The binder covers a largely helical surface on an endonuclease domain-containing protein from Bacillaceae. A helix and loop near the start of the target sequence join helical stretches near its end, forming a patch of hydrophobic side chains mixed with asparagines, lysines and an arginine. The binder is a nanobody. All structures and binding effects described here are computed predictions, not measurements.

Target sequence: MERRLYNALVLNGYCVQTQVKCGPYRIDLVIGKLAIECDGKASHSFPSQKAHDRKKDAYLRKQGYKVVRISGNSIVNRMPQVLKRVKTRLN

Starting nanobody: EVQLVESGGGLVQPGGSLRLSCAASGFTFSKAYMSWVRQAPGKGLEWIGRIDSSGSTKYNPSLESLVTISRDNSKNTLYLQMNSLRAEDTATYYCARLSSELIGGLLDVLNPVWGQGTTVTVSS

Folding the sequences together gives this model.
């Protein structure tokens, strides 16, 4: 799922970095100061994983990132809406 | 079945020029948006540009002066002309078929079709 989103962003002309280290975390995809987190697994719905995700997001925002989380289902089934979200967040 | 086959890569000296071809089959080429993308060894993908069904082009601003994308719908072939080649242009070059329409100013690229790539090496 992450690879599909990466390819789609590149083909729309964005300069995309992958697996960007930020403190104790790695960001799936980065465009400028937009951090894009791909939630491709059901384990991201568990309470403990949601708490981890909230901690990660708070840390990234403290470092100056805008954070967007994108589900694997959205990548597969609603790519145009995903791309619009990314474009809007990049304003 | 949809296929894209790139050709024309090889070894070229700095300052040289090269034209890459992308032969398309299995779809209505004249209605497709097409793109070129490259990947230097050990690097990520770099978008070169796209061409729509009318022949209108859009380029990566950092490459715009060095490249020209064209198409010949009668031959189902996409072209990339590269001039004044430098060592940093060493890469595998891929063509891709995109959707035939824009959605909200963006291309729907859920299922792009990629070619296998053709390798360009710029070395003295």
């Amino acid at each position: 799922m992450e690879r599909r989103l990466y390819n789609a962003l590149v083909l729309n002309g964005y300069c995309v970095q992958t697996q960007v280290k930020c403190g104790p975390y790695r960001i799936d995809l980065v465009i400028g100061k937009l951090a894009i987190e791909c939630d491709g697994k059901a384990s991201h719905s568990f309470p403990s994983q949601k708490a981890h995700d909230r901690k990660k997001d708070a840390y990234l925002r403290k470092q100056g990132y805008k954070v967007v989380r994108i589900s694997g289902n959205s990548i597969v089934n609603r790519m145009p809406q995903v791309l619009k979200r990314v474009k809007t967040r990049l304003n | 079945e949809v296929q894209l086959v790139e050709s024309g890569g090889g070894l070229v000296q700095p300052g040289g020029s090269l034209r890459l071809s992308c032969a398309a089959s299995g779809f209505t080429f004249s209605k497709a948006y097409m793109s070129w993308v490259r990947q230097a060894p050990g690097k990520g993908l770099e978008w070169i540009g796209r061409i729509d069904s009318s022949g209108s082009t859009k380029y990566n601003p950092s490459l715009e002066s060095l490249v020209t994308i064209s198409r010949d719908n009668s031959k189902n072939t996409l072209y990339l002309q590269m001039n004044s080649l430098r060592a940093e242009d060493t890469a595998t070059y891929y063509c891709a078929r995109l959707s035939s329409e824009l959605i909200g100013g963006l291309l729907d690229v859920l299922n792009p079709v990629w070619g296998q790539g053709t390798t360009v090496t710029v070395s003295s």

Numbering runs sequentially along each chain rather than following an antibody scheme. In the starting model, the nanobody's framework residues Val37, Leu45, Trp47 and Trp114 cover the target from Tyr6 to Gly13. Its long third binding loop, CDR3, gathers around target Leu11 and reaches across to Pro80, Leu83 and Lys87. Each step makes substitutions in the baseline, the best design so far, and is judged against it.

What does A96L do at the base of CDR3, where the binder's Ala96 only grazes target Leu11?

It is predicted to be harmful, and the baseline stands. The model cannot place this variant reliably, so there are no new contacts to interpret. Leucine may be too large for the space beside the target.

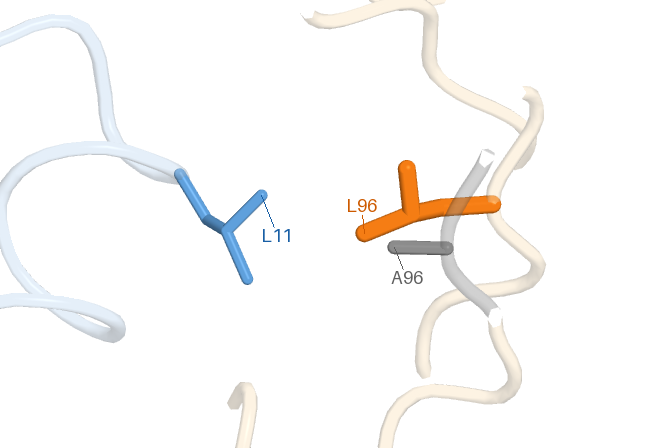
A96L beside target Leu11, with the old side chain gray, the new one orange and the target blue. In every panel, a dashed line is a polar contact in that particular model; the description keeps to bonds found in a majority of the models.

How does L107H fare in CDR3, where Leu107 makes a backbone hydrogen bond with target Asn12?

This substitution is predicted to be helpful and enters the baseline. His107 keeps the bond, while binder Leu110 trades target Met79 for Arg4. A more polar side chain may suit the surroundings of Asn12, although the contacts do not clearly explain the gain.

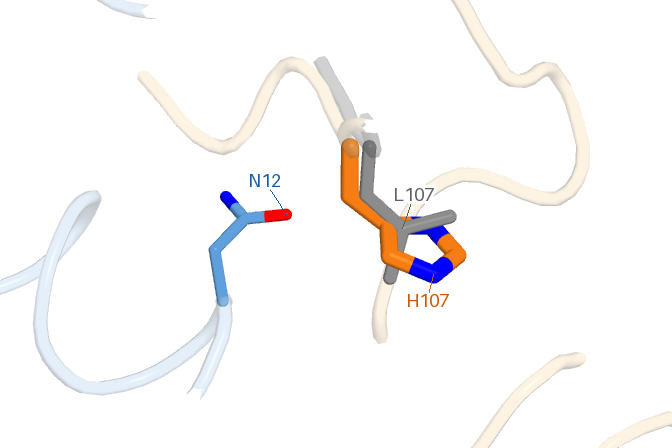
L107H next to target Asn12.

What follows from P112V, given that Pro112, late in CDR3, rests against target Leu11?

The change is predicted to be very harmful and is dropped. Val112 still meets Leu11, but binder Leu110 loses target Arg4. Since the local contact survives, proline's value probably lies in how its ring constrains the loop.

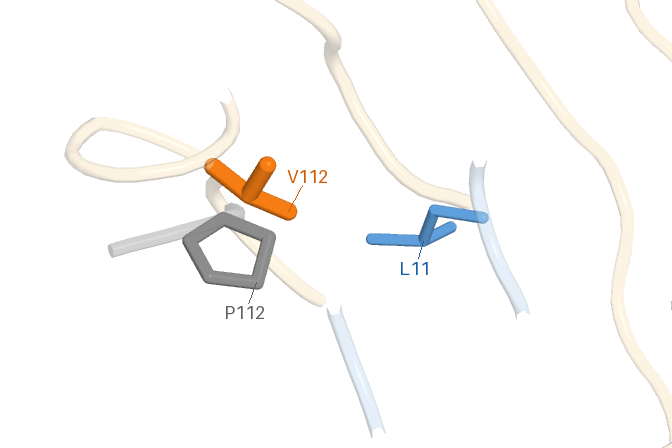
P112V beside target Leu11.

And what of P112T, which puts a polar residue in place of that same proline on target Leu11?

Threonine is predicted to be harmful too, though less severely, so proline stays. Again the Leu11 contact remains and binder Leu110 leaves target Arg4. Seeing this with both polar and nonpolar replacements supports a role for backbone shape.

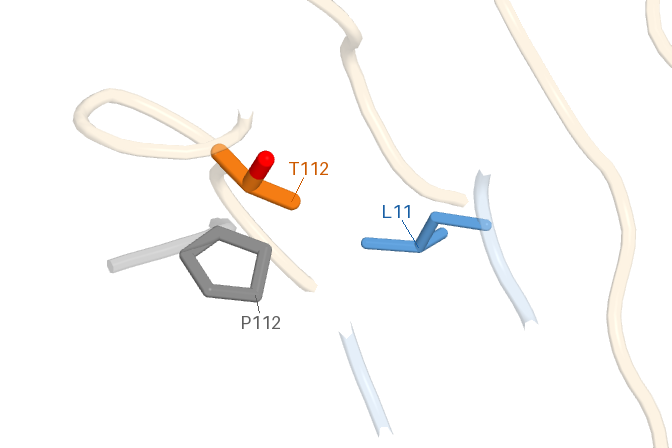
P112T beside target Leu11.

What happens with L106I, where CDR3's Leu106 lies against target Asn12, Leu83 and Lys87?

The step is predicted to be harmful and is set aside. Ile106 keeps Leu83 and Lys87 but misses Asn12, and binder Leu110 loses target Arg4. Isoleucine is just as large but branches closer to the backbone, which may keep it from spanning this site.

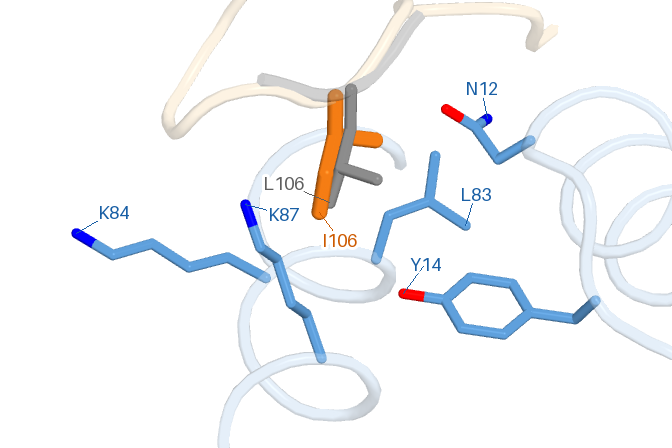
L106I among target Asn12, Tyr14, Leu83, Lys84 and Lys87.

How do H107N and D108I act together in CDR3, where His107 has the backbone bond to target Asn12 and Asp108 touches target Met79 and Pro80?

Together they are predicted to be harmful, and neither is kept. Asn107 now makes its backbone bond with target Lys87, and Ile108 moves onto Leu83 and Lys87. Binder Val109 and Leu110 take over the vacated sites, while Leu106 loses Asn12 and Leu83 and Gly104 loses its bond to Lys87. The loop seems to slip along the target, perhaps because the new isoleucine competes for Leu106's place.

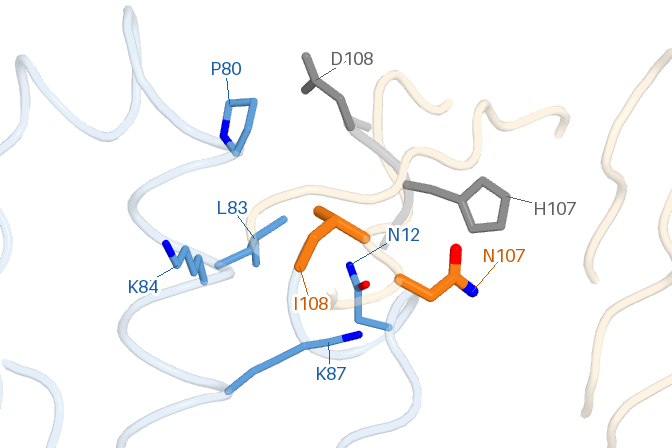
H107N and D108I near target Asn12, Pro80, Leu83 and Lys87, with the old binder overlaid on the new pose.

What comes of pairing A96L, at the alanine that skims target Leu11, with L106Y, at the leucine on target Asn12, Leu83 and Lys87?

This pair is predicted to be very harmful, leaving the baseline unchanged. No dependable bound arrangement emerges. A96L is already unfavorable alone, and the bulky tyrosine may add to the crowding.

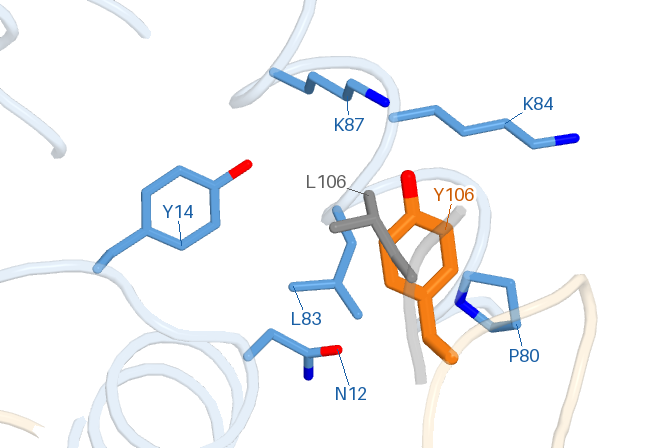
L106Y with target Asn12, Leu83, Lys87 and their neighbors.

What if L106Y comes with H107W, replacing both the leucine on target Asn12, Leu83 and Lys87 and the histidine bonded to Asn12?

The two aromatics are predicted to be very harmful and are discarded. Tyr106 contacts target Leu83, Lys84 and Lys87 but not Asn12. Trp107 loses the backbone bond and only brushes the target. Binder Val37 gains target Val10, but Gly104, Asp108 and Leu110 in the loop all lose contacts. The large rings probably keep CDR3 from settling, though their separate effects are unknown.

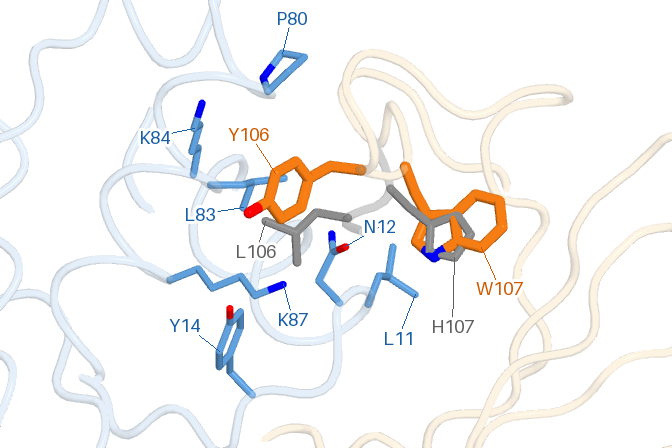
L106Y and H107W near target Leu11, Asn12, Leu83, Lys84 and Lys87.

Does L110I matter, where CDR3's Leu110 leans on target Arg4 and Val76?

It is predicted to be harmless, with no real gain, so the baseline keeps leucine. Ile110 has no lasting contact, and binder Asp108 and Pro112 lose target Pro80 and Leu11, respectively. Meanwhile binder Ala96 gains Leu11, Leu106 gains target Tyr14, and the bond to target Lys87 passes from Gly104 to Gly105. These shifts may roughly cancel.

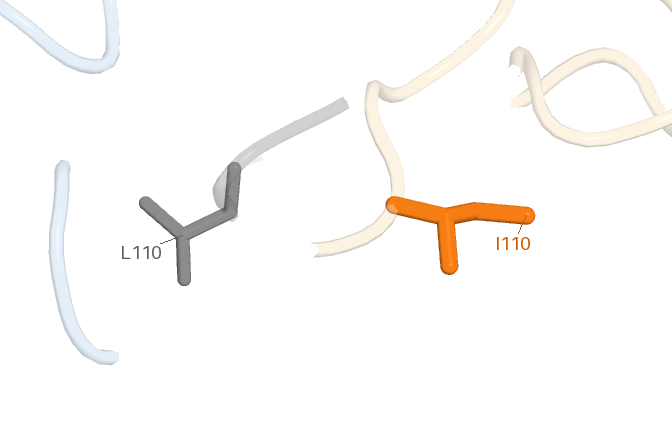
L110I with the old binder overlaid on the new pose and no target residue close enough to draw.

What is the effect of H107L with N111Y, where His107 bonds to target Asn12 and CDR3's Asn111 just reaches target Arg4?

The combination is predicted to be harmful and is not carried forward. Leu107 keeps the backbone bond, and Tyr111 touches Arg4 only faintly. Undoing the earlier histidine substitution could account for the loss, so tyrosine's part is unclear.

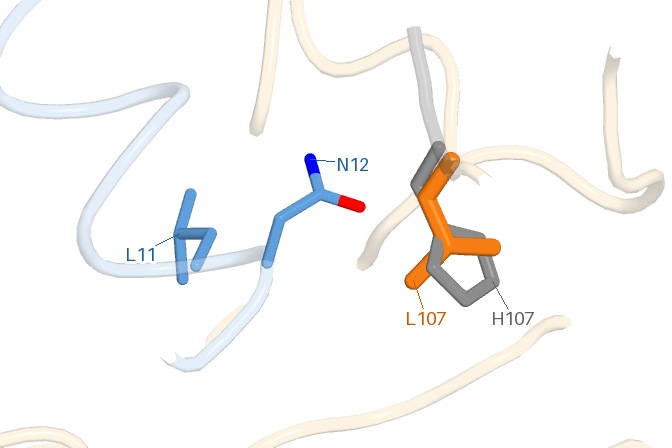
H107L beside target Leu11 and Asn12.

How does CDR3 respond to G104T and G105Q, when Gly104 has a backbone hydrogen bond to target Lys87 and Gly105 has no regular partner?

This step is predicted to be very harmful, and both glycines stay. The variant finds no trustworthy position on the target. Glycine allows turns that other residues resist, so the loop may need that freedom in at least one of these places.

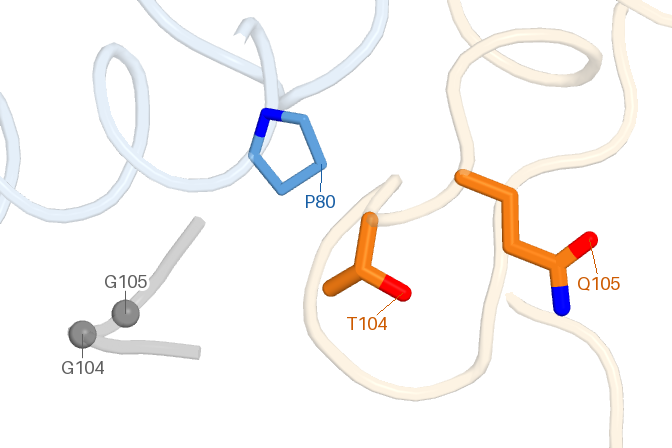
G104T and G105Q near target Pro80, with the old binder overlaid on the new pose.

What about G104Y with D108L, changing the glycine bonded to target Lys87 and the aspartate against target Met79 and Pro80?

These substitutions are also predicted to be very harmful and are dropped. The modelled complex is too uncertain to show why. As in the step containing D108I, a hydrophobic residue replaces the aspartate, but neither step isolates that change.

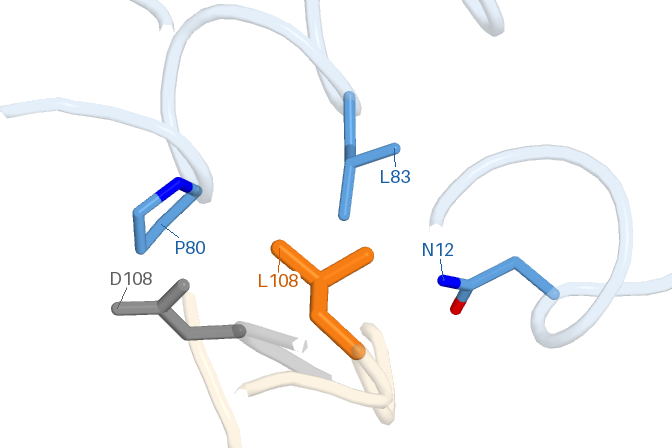
D108L near target Asn12, Pro80 and Leu83.

Where do L106I and H107L lead, given Leu106's hold on target Asn12, Leu83 and Lys87 and His107's bond to Asn12?

The pairing is predicted to be harmful, so the baseline holds. Ile106 exchanges Asn12 for target Lys84, and Leu107 keeps the backbone bond. Binder Gly104 loses Lys87, while Val37 gains target Val10. The result agrees with the single substitutions, which favor Leu106 and His107.

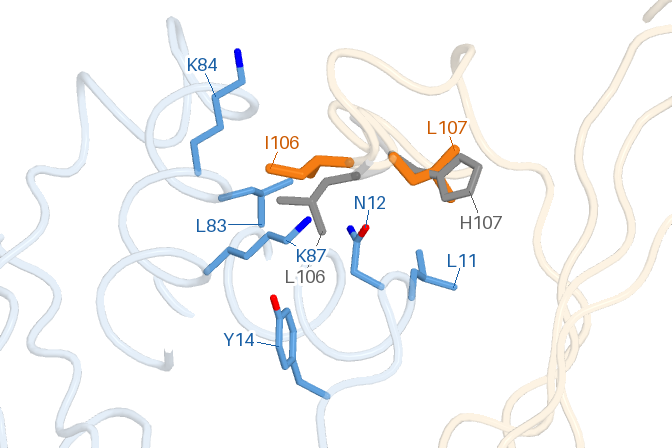
L106I and H107L among target Asn12, Leu83, Lys84 and Lys87.

What does G104E do on its own, at the glycine whose backbone bonds to target Lys87?

Glutamate is predicted to be harmless but no improvement, and it is not adopted. Glu104 keeps the bond and lies against target Lys84, forming a salt bridge, while binder Val37 gains target Val10. Glycine is therefore not essential here. The charge pair may only repay the cost of shedding water and restricting flexible side chains.

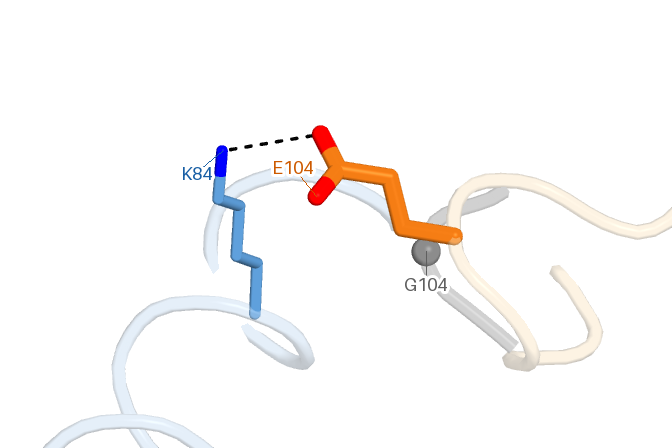
G104E beside target Lys84.

How do H107D and L110Y fare, replacing the histidine bonded to target Asn12 and the leucine on target Arg4 and Val76?

They are predicted to be harmful and are left behind. Asp107 gives up Asn12 for a salt bridge with target Lys87, and Tyr110 sits on target Met79 and Pro80. Binder Gly104 loses its backbone bond, and Leu106 comes off target Asn12 and Leu83. The new charge may draw the loop out of place, though tyrosine could contribute.

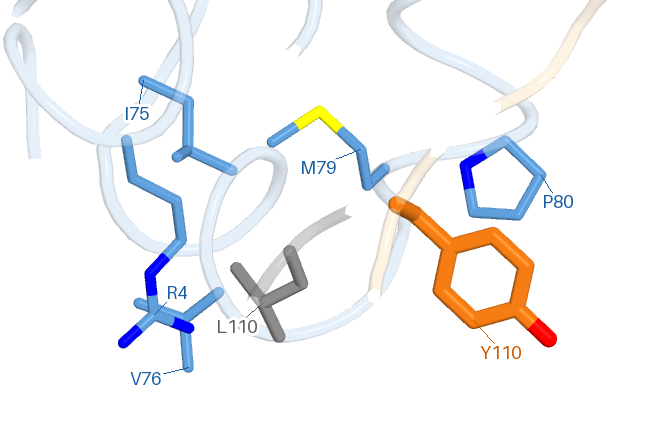
L110Y among target Arg4, Ile75, Val76, Met79 and Pro80.

What results from S99G and N111D in CDR3, where Ser99 has no stable target contact and Asn111 grazes target Arg4?

The pair is predicted to be helpful, and both join the baseline. Neither new residue contacts the target consistently. Binder Leu102 replaces Ile103 on target Pro80, and Leu110 loses Arg4. These contacts do not explain the gain. Glycine might ease the loop's shape, or aspartate might complement the nearby positive charge.

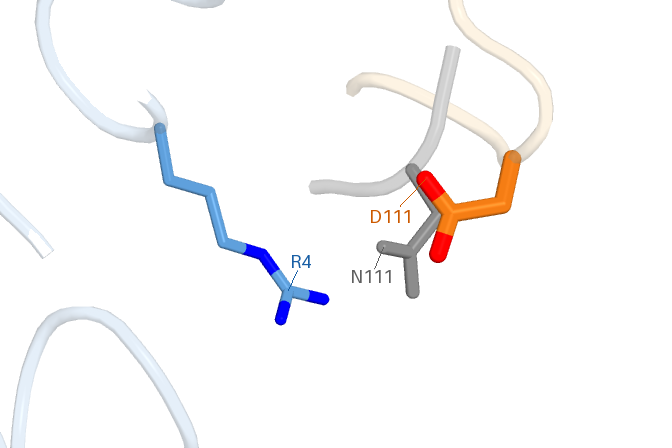
N111D near target Arg4.

What happens with A32Y in the first binding loop, CDR1, and E101Y in CDR3, where neither old residue keeps contact with the target?

This step is predicted to be helpful and becomes the baseline. Neither tyrosine settles on the target, but binder Ile103 takes target Pro80 back from Leu102, His107 presses against target Asn12, and Leu110 regains target Arg4. One or both rings may act indirectly by supporting the loop.

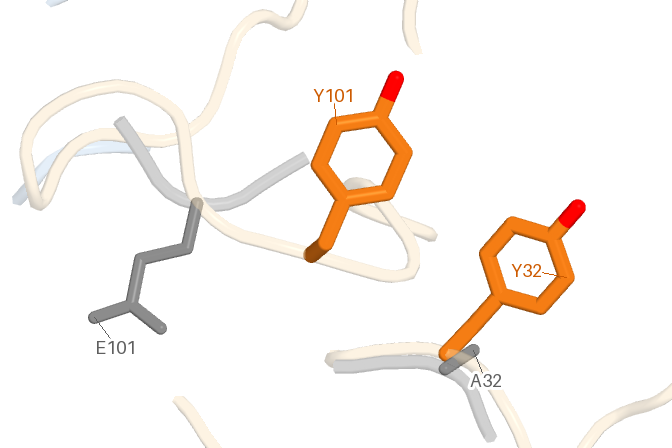
A32Y and E101Y, with no target residue near enough to draw.

The best design overall carries A32Y, S99G, E101Y, L107H and N111D, and is predicted to bind far better than the starting nanobody. Its interface is modelled with confidence and includes a salt bridge from binder Asp111 to target Arg4.

Final nanobody: EVQLVESGGGLVQPGGSLRLSCAASGFTFSKYYMSWVRQAPGKGLEWIGRIDSSGSTKYNPSLESLVTISRDNSKNTLYLQMNSLRAEDTATYYCARLGSYLIGGLHDVLDPVWGQGTTVTVSS

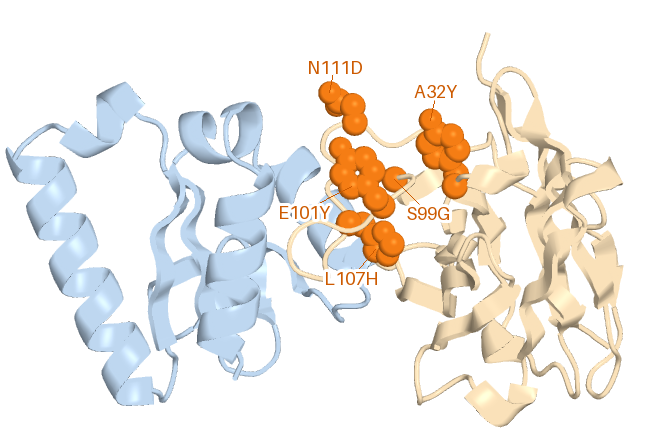
The whole final complex, with the target pale blue, the binder pale orange and the side chains that differ from the start as orange spheres.

What, then, does this target want from a binder?

The predictions favor hydrophobic cover around target Val10 and Leu11, supplied by binder Val37, Leu45, Trp47, Leu98, Val109, Pro112 and Trp114. Backbone hydrogen bonds from binder Leu45 to target Tyr6 and from binder His107 to target Asn12 accompany it. Within CDR3, they favor small alanine at 96, rigid proline at 112, histidine over leucine at 107, and leucine at 106 to span target Asn12, Leu83 and Lys87. Binder Ile103 and Asp108 cover target Pro80, while Leu110 and Asp111 face target Arg4, with isoleucine tolerated at 110. Gly99 with Asp111, and Tyr32 with Tyr101, are supported only as pairs.

The predictions disfavor leucine at binder position 96, valine or threonine at 112, isoleucine at 106, and large aromatics at 106 and 107 together. Replacing both glycines at 104 and 105 is also disfavored, as are the combinations that make 108 hydrophobic. New salt bridges to the target's lysines bring no predicted gain in these steps, and preserving the way CDR3 lies across the surface appears to matter more.